# Changing a nanobody against a bacterial nucleotidyltransferase domain

The surface this nanobody covers spans helices, strands and the C-terminal tail of a bacterial nucleotidyltransferase domain-containing protein. It mixes hydrophobic side chains with lysines and acidic residues.

Target sequence: MDDTYIYSLAEEIKRKFNPEKIILFGSYAYGTPGEDSDIDLLVIMDTDLSVKEQAFLIRRELNSSIPIDILVKTPGEIEERFKLGDFFIKKIIEKGIVL

Starting nanobody: EVQLVESGGGVVQPGGSLRLSCAASGSTYDINFMAWYRQAPGKQRELVALIFLTTLIISADSVKGRFTISRVNAKDTVYLQMNSLRPEDTALYYCYMTGQHGLSQSDYWGQGTLVTVSS

In silico complex, binder last:
């Protein structure tokens, strides 16, 4: 699957959920994806739901032949985790691919 | 090959101000993450402030309210406005950026610009 497919997933999320940003991370962004690799997406958005519930709704609306892992964080959570030195969040912001 | 060129460092009295700038040259990459780090003699390099895209701005607690990071949307240039400078702000200040092209990512460091806040 090429870059066009990943960008098309991001466009569907943008259209349906209007997030602030979508960032690709994991093997499709930093590594060499294998046949069983997930597409890992960080979706930065405000939400009235828990972030886990919001991630479930986003995943449900996508129709993908490749497994997708959705992580939702609010803008405030991103700032907080970065200040706490959360290496996982810092790597995504510094090294991820903005979609 | 992207090169980062920093400028604006110098010697100032406590309470003074400086404006650092850093420009990326030599690439058509999309620069999405820009930051300033600093390193004082004998200390570890630490984050001062960052800007992700145009809207997510994070500053270290030690500079909050005194330093402002900004970028020029039409250029790959980042600024650090430093106000109310203190002797503890004395350090070598480094520009850092990441750029992307498609799904490829690279990062870049500047050589540093020295800021000295006189005793």
């Amino acid at each position: 699957m090429d870059d066009t497919y990943i960008y098309s997933l991001a466009e569907e999320i943008k259209r349906k959920f209007n997030p602030e940003k979508i960032i690709l991370f994991g093997s499709y962004a930093y590594g060499t994806p294998g046949e069983d690799s997930d597409i890992d997406l960080l979706v930065i958005m405000d939400t009235d739901l828990s972030v886990k519930e919001q991630a479930f709704l986003i995943r449900r609306e996508l129709n993908s032949s490749i497994p997708i892992d959705i992580l939702v964080k609010t803008p405030g959570e991103i700032e907080e985790r970065f200040k706490l030195g959360d290496f996982f969040i810092k790597k995504i912001i510094e090294k991820g691919i903005v979609l | 090959e992207v090169q980062l060129v920093e400028s604006g460092g110098g010697v100032v009295q406590p309470g003074g101000s400086l404006r650092l700038s850093c420009a990326a040259s030599g690439s058509t990459y999309d620069i999405n993450f820009m930051a300033w780090y600093r390193q004082a003699p004998g200390k570890q390099r630490e984050l001062v402030a960052l800007i992700f895209l145009t809207t997510l701005i994070i500053s270290a607690d030690s500079v909050k309210g005194r330093f402002t990071i900004s970028r020029v949307n039409a250029k790959d240039t980042v600024y650090l406005q430093m106000n109310s400078l203190r002797p503890e702000d004395t350090a070598l200040y480094y520009c850092y950026m990441t750029g992307q092209h498609g799904l490829s990512q690279s990062d870049y460091w500047g050589q540093g610009t020295l800021v000295t806040v006189s005793s």

Every structure here is computed, and every verdict on binding comes from those models, with nothing measured. Numbering runs sequentially along each chain, without an antibody scheme. Each round changes the binder that is best so far, called the current lead.

## Round 1: Phe33→Val + Leu103→His

The binder's Phe33, in CDR1, rests on target Ile93 and Glu94, while its Leu103, in CDR3, meets target Asp3, Tyr7 and Leu24. Once both changes are introduced, the nanobody is predicted to become a much weaker binder.

The model cannot place it reliably on the target. Shrinking one hydrophobic contact and making another polar could both hurt, but their effects cannot be separated.

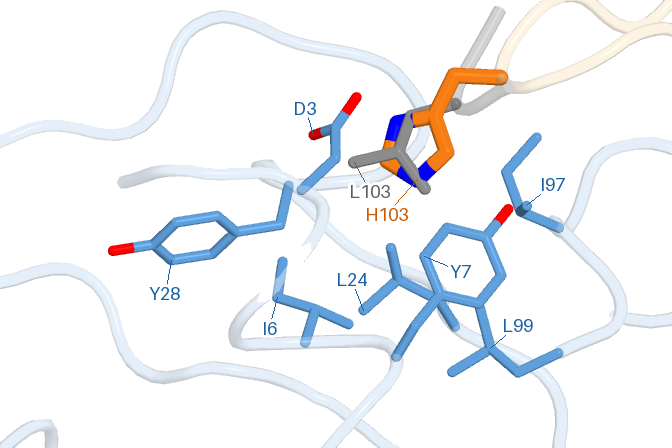
Leu103→His near target Asp3, Tyr7 and Leu24, with the old side chain gray, the new one orange and target residues blue. In every panel, a dashed line is a polar contact in that particular model; the text counts only contacts that most of the models share.

## Round 2: Leu103→Phe

Leu103 again starts against target Asp3, Tyr7 and Leu24. The thing to know about this change is that it leaves the predicted interaction about as strong as before, so the lead stands.

Phenylalanine also reaches target Ile6, Ile97 and Leu99, but binder Gly102 loses its backbone hydrogen bond to Tyr7. The gain and loss may cancel.

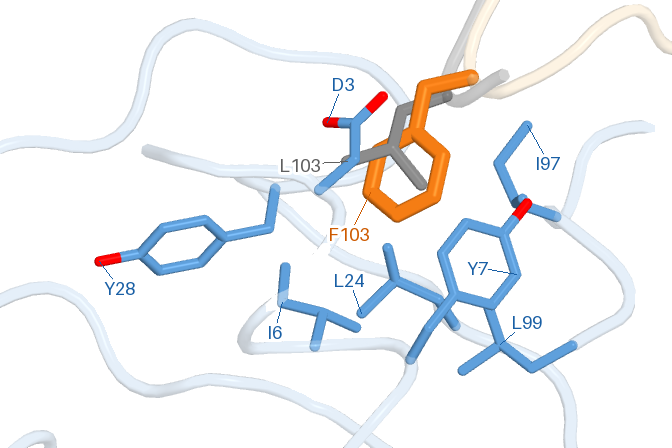
Leu103→Phe among target Asp3, Ile6, Tyr7, Leu24, Ile97 and Leu99.

## Round 3: Phe33→Met

Phe33 lays its ring against target Ile93 and Glu94. The methionine variant is thought to leave the nanobody less able to bind, and is dropped.

Met33 only grazes Glu94. Binder Tyr96 and Thr98 lose their hydrogen bonds to target Lys95 and the Glu94 backbone, and Leu103 leaves Leu24. A flexible chain may support the neighboring CDR3 less well.

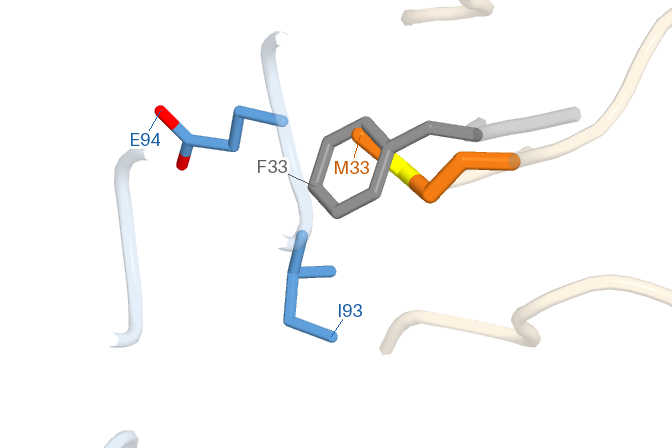
Phe33→Met beside target Ile93 and Glu94.

## Round 4: Leu53→Val + Leu103→Ile

Leu53, in CDR2, touches target Lys21 and Val98, and Leu103 touches Asp3, Tyr7 and Leu24. As a variant of the current lead, this pair is predicted to be a weaker binder.

Val53 keeps only Lys21, while Ile103 trades Tyr7 for Ile97. Both new residues branch close to the backbone and may fit less well, though neither is tested alone.

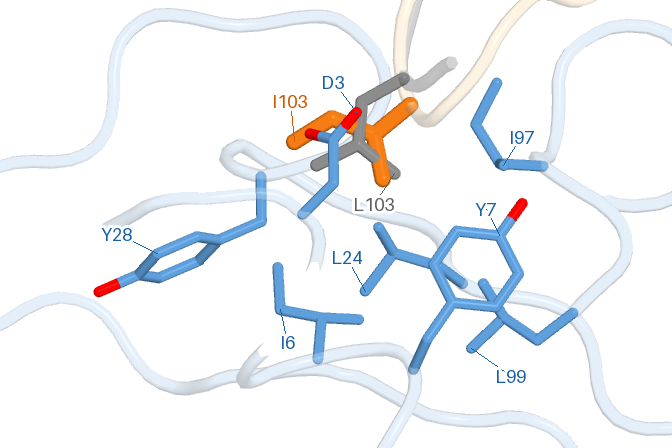
Leu103→Ile near target Asp3, Tyr7, Leu24 and Ile97.

## Round 5: Asn32→Gly

Asn32, in CDR1, leans on target Val98. The glycine variant is built from the current lead, and is predicted to be by far the weaker of the two.

No dependable binding arrangement emerges. The lost contact seems too modest to explain that, so glycine may also be loosening the loop.

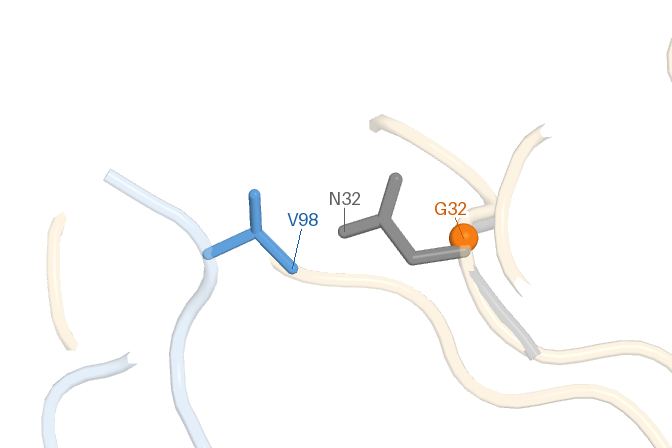
Asn32→Gly next to target Val98.

## Round 6: Phe33→Ile + Phe52→Leu

Phe33 contacts target Ile93 and Glu94, and Phe52, in CDR2, sits against Ile23, Ile93 and Val98. With both replaced, the nanobody is expected to bind more weakly.

Ile33 keeps its partners, but Leu52 touches only Lys21, and the hydrogen bonds from binder Tyr96 and Thr98 disappear. New salt bridges, from binder Asp61 and Lys64 to target Lys83 and Glu79, do not rescue the design. Lost hydrophobic packing is a plausible cause, though neither change is isolated.

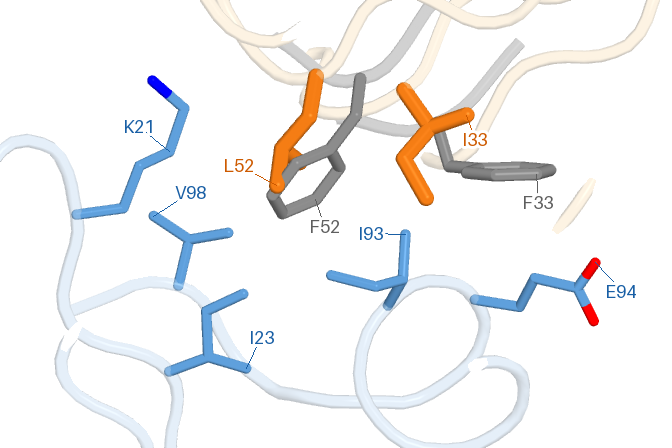
Phe33→Ile + Phe52→Leu near target Lys21, Ile23, Ile93, Glu94 and Val98.

## Round 7: Phe52→Trp

Phe52 covers target Ile23, Ile93 and Val98. The main point about tryptophan here is that it strengthens the modelled interaction, and this variant becomes the current lead.

Trp52 keeps Ile23 and Ile93, exchanges Val98 for Ile44, and hydrogen-bonds to the Ile93 backbone. The indole probably suits this spot because it offers both a broad nonpolar face and an NH donor.

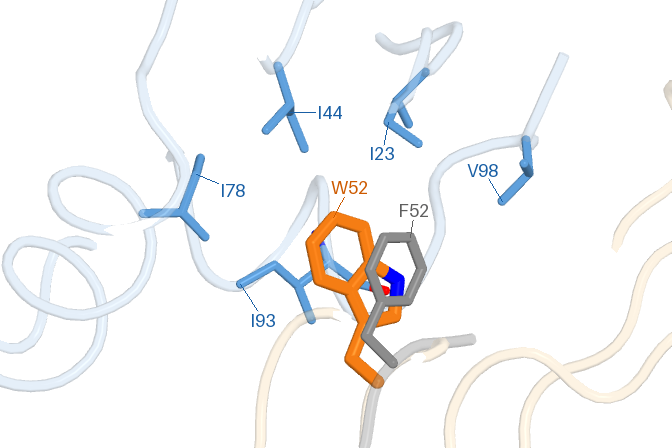
Phe52→Trp with target Ile23, Ile44, Ile78, Ile93 and Val98.

## Round 8: Leu103→Phe

In the Trp52 lead, Leu103 touches target Asp3, Ile6, Tyr7 and Leu24. The phenylalanine variant is predicted to be about as able to bind, and is not kept.

The ring adds Ile97 and Leu99. Binder Thr55 and Gln105 gain hydrogen bonds to target Glu20 and the Gly96 backbone, while Tyr96 loses its bond to Lys95. Extra contacts evidently need not improve a prediction.

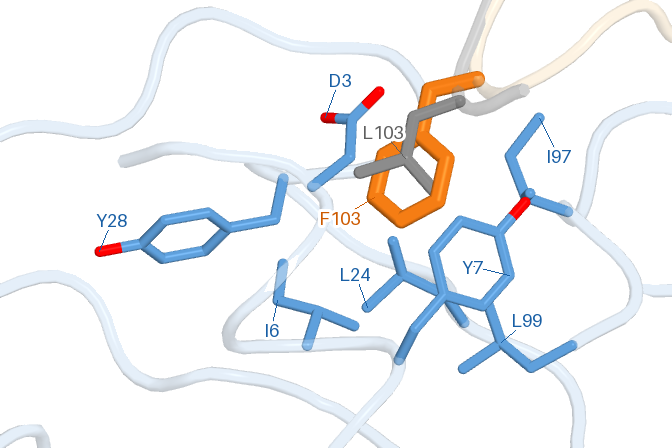
Leu103→Phe near target Asp3, Ile6, Tyr7, Leu24, Ile97 and Leu99.

## Round 9: Leu50→Trp

Leu50, in CDR2, rests against target Phe82. Relative to the current lead, the tryptophan variant is computed to be a far weaker binder.

Trp50 still meets Phe82 and adds Ile93, so the contacts do not explain the drop. The ring may be too bulky to sit comfortably.

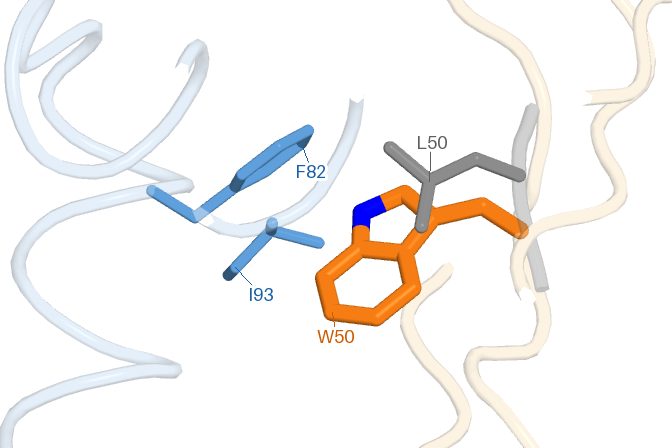
Leu50→Trp beside target Phe82 and Ile93.

## Round 10: Thr98→Ile

Thr98, in CDR3, touches target Glu94 and hydrogen-bonds to its backbone. Set beside the lead it comes from, the isoleucine variant is predicted to be the stronger binder, and it takes over.

Ile98 keeps the packing without the hydrogen bond. Binder Trp52 now reaches target Ile78, and Thr55 engages Glu20 and Pro75. Meanwhile Phe33 leaves Glu94, framework Leu47 leaves Phe82, and Tyr96 loses its bond to Lys95. The nonpolar side chain may let the binder settle in a way that favors CDR2.

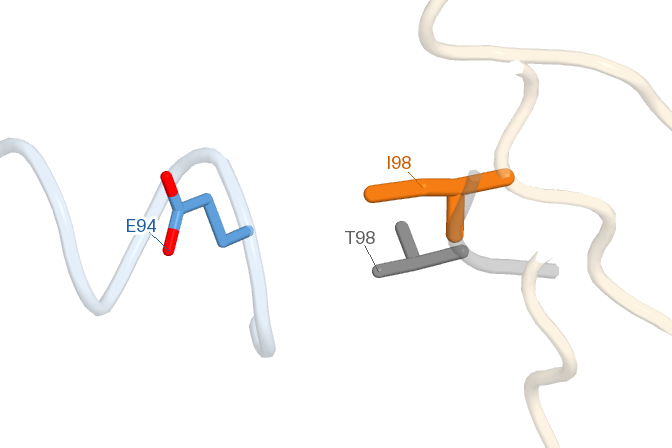
Thr98→Ile against target Glu94.

## Round 11: Leu50→Gln

Leu50 still contacts target Phe82 in the new lead. Once glutamine is introduced, predicted binding becomes much weaker.

Gln50 remains against Phe82, but Trp52 loses Ile78 and Thr55 loses Glu20 and Pro75. A polar amide is probably a poor partner for this ring. Together with the tryptophan result, this suggests that position 50 needs both moderate size and hydrophobicity.

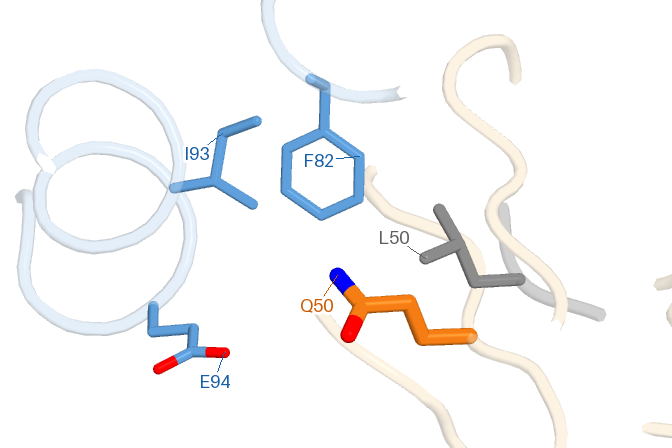
Leu50→Gln near target Phe82, Ile93 and Glu94.

## Round 12: Trp52→Val + Ile58→Trp

Trp52 lies against target Ile23, Ile44, Ile78 and Ile93, and Ile58, also in CDR2, meets Glu79, Phe82 and Lys83. What matters about this pair is that it sharply weakens the predicted interaction.

The model finds no trustworthy placement. Valine could leave the isoleucine patch uncovered, and Trp58 could crowd the helix. Either or both may be responsible.

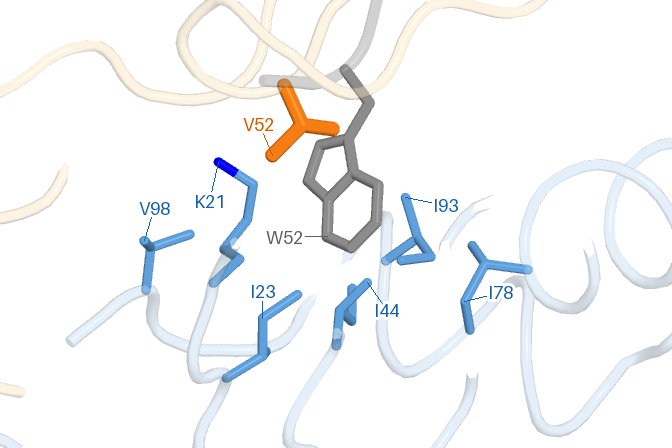
Trp52→Val with target Ile23, Ile44, Ile78 and Ile93.

## Round 13: Thr54→Gly + Gln105→Pro

Thr54, in CDR2, hydrogen-bonds to target Glu20. Gln105, in CDR3, touches Lys95 and Ile97 and bonds to the Lys95 backbone. This variant is expected to leave the nanobody far less able to bind.

Gly54 has no lasting contact, Pro105 keeps only Ile97, and Thr55 loses Glu20, Pro75 and Ile78. Glycine frees a backbone and proline constrains it, so either loop may be distorted.

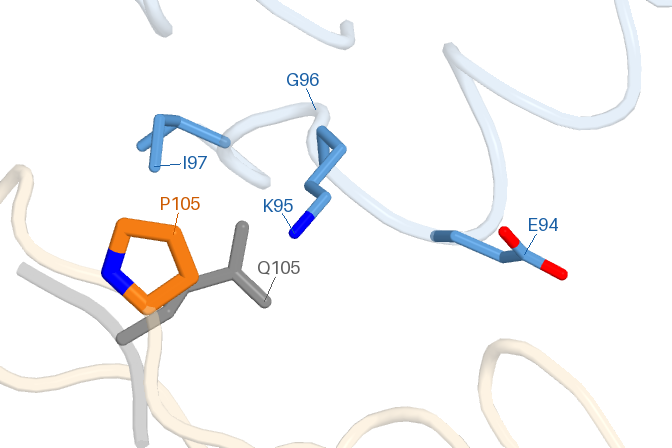
Gln105→Pro beside target Glu94, Lys95, Gly96 and Ile97.

## Round 14: Leu103→Phe + Gln105→Leu

Here Leu103 touches target Asp3 and Tyr7, while Gln105 meets Lys95 and Ile97 and bonds to the Lys95 backbone. As a variant of the current lead, the pair is predicted to be a stronger binder, and both changes are carried forward.

Phe103 adds Ile6, Leu24, Ile97 and Leu99. Leu105 keeps both partners without the hydrogen bond. Gly102 loses its bond to Tyr7, and Trp52 leaves Ile78. The new side chains may form a continuous nonpolar cover around Ile97. Phe103 alone was neutral in earlier leads, but Leu105 is never tested alone, so the credit belongs to the pair.

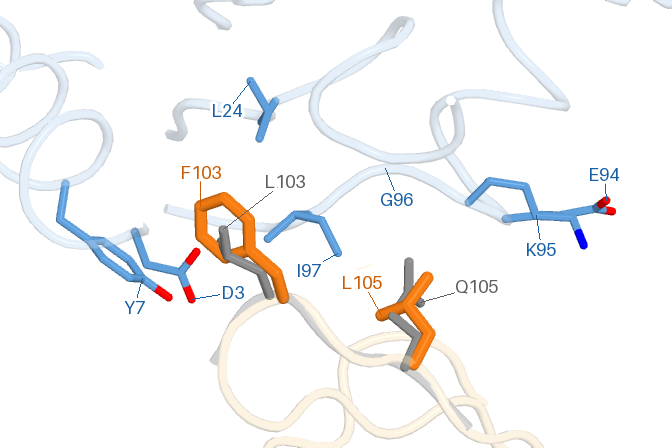
Leu103→Phe + Gln105→Leu near target Asp3, Tyr7, Leu24, Lys95 and Ile97.

## Round 15: Phe33→Leu + Leu56→Ile

Phe33 now contacts only target Ile93, and Leu56, in CDR2, touches Glu79 and Phe82. Compared with its parent, this variant is predicted to be neither stronger nor weaker, so the lead stays.

Leu33 just brushes Ile93, and Ile56 moves to Ile78. Trp52 gains Ile78 and Ile92, and Leu47 regains Phe82, while Thr54 and Thr55 lose their bonds to Glu20. New packing may offset those losses.

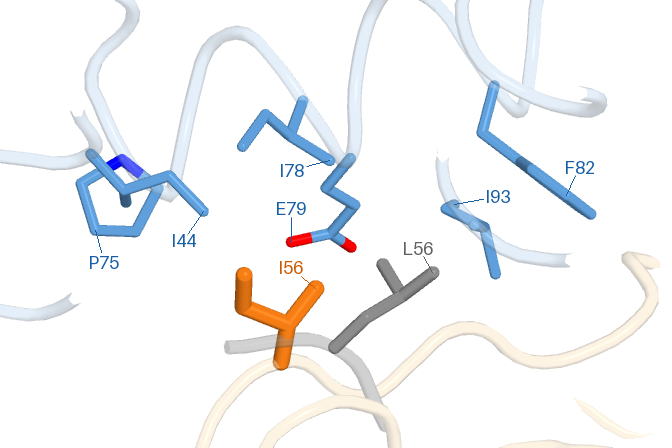
Leu56→Ile near target Pro75, Ile78, Glu79 and Phe82.

## Round 16: Asp30→Arg

Asp30, in CDR1, has no consistent target contact. With arginine introduced, the nanobody is predicted to bind about as tightly as before, and the change is not kept.

Arg30 reaches target Val98 but brings its positive charge near Lys21. Repulsion may cancel the added packing.

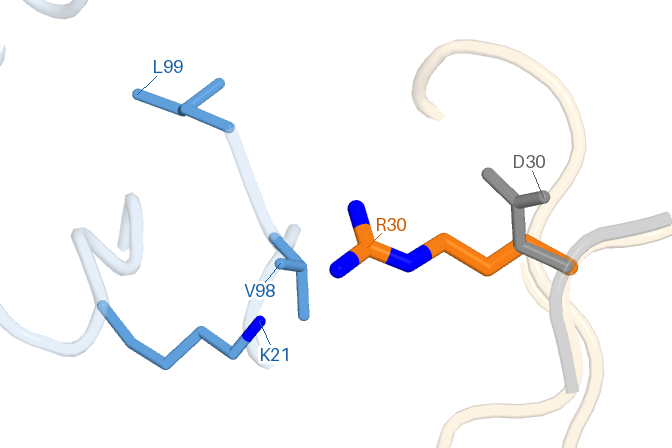
Asp30→Arg near target Lys21, Val98 and Leu99.

## The final design

The best design overall is the round 14 lead, carrying Phe52→Trp + Thr98→Ile + Leu103→Phe + Gln105→Leu. It is predicted to bind far better than the starting nanobody, and its interface is modelled with confidence.

Final sequence: EVQLVESGGGVVQPGGSLRLSCAASGSTYDINFMAWYRQAPGKQRELVALIWLTTLIISADSVKGRFTISRVNAKDTVYLQMNSLRPEDTALYYCYMIGQHGFSLSDYWGQGTLVTVSS

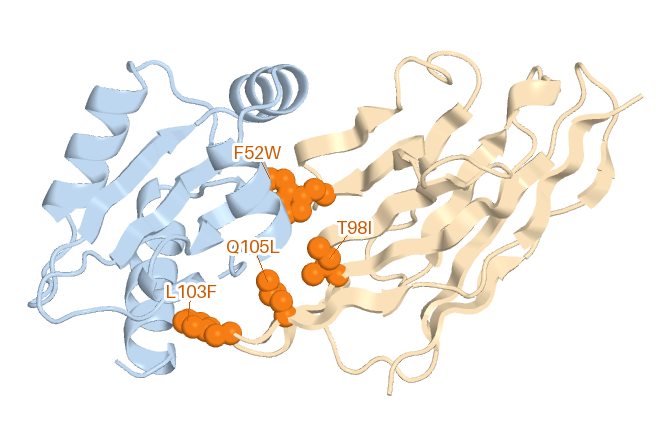
The final complex, with the target pale blue, the binder pale orange and side chains that differ from the start as orange spheres.

## What this target wants from a binder

The predictions favor hydrophobic side chains sized to each site. In CDR2, that means tryptophan at binder position 52, covering target Ile23, Ile44 and Ile93 and bonding to the Ile93 backbone. It also means leucine at 50 against Phe82, where the bulkier and the polar replacement both fare very poorly. Leu53, Leu56 and Ile58 extend the packing, while Thr54 and Thr55 bond to Glu20.

In CDR3, the models prefer isoleucine at 98 against target Glu94, and Phe103 together with Leu105 around Ile97, even at the cost of hydrogen bonds. Gln100, never changed here, bonds to the Val98 backbone. In CDR1, they favor keeping Asn32 against Val98 and Phe33 against Ile93, although Leu33 is tolerated alongside Ile56.

The models argue against glycine at 32 and methionine at 33. Smaller residues at 52, and Gly54 with Pro105, also look risky, though that evidence comes only from paired changes. Added contacts alone are no guarantee of better predicted binding.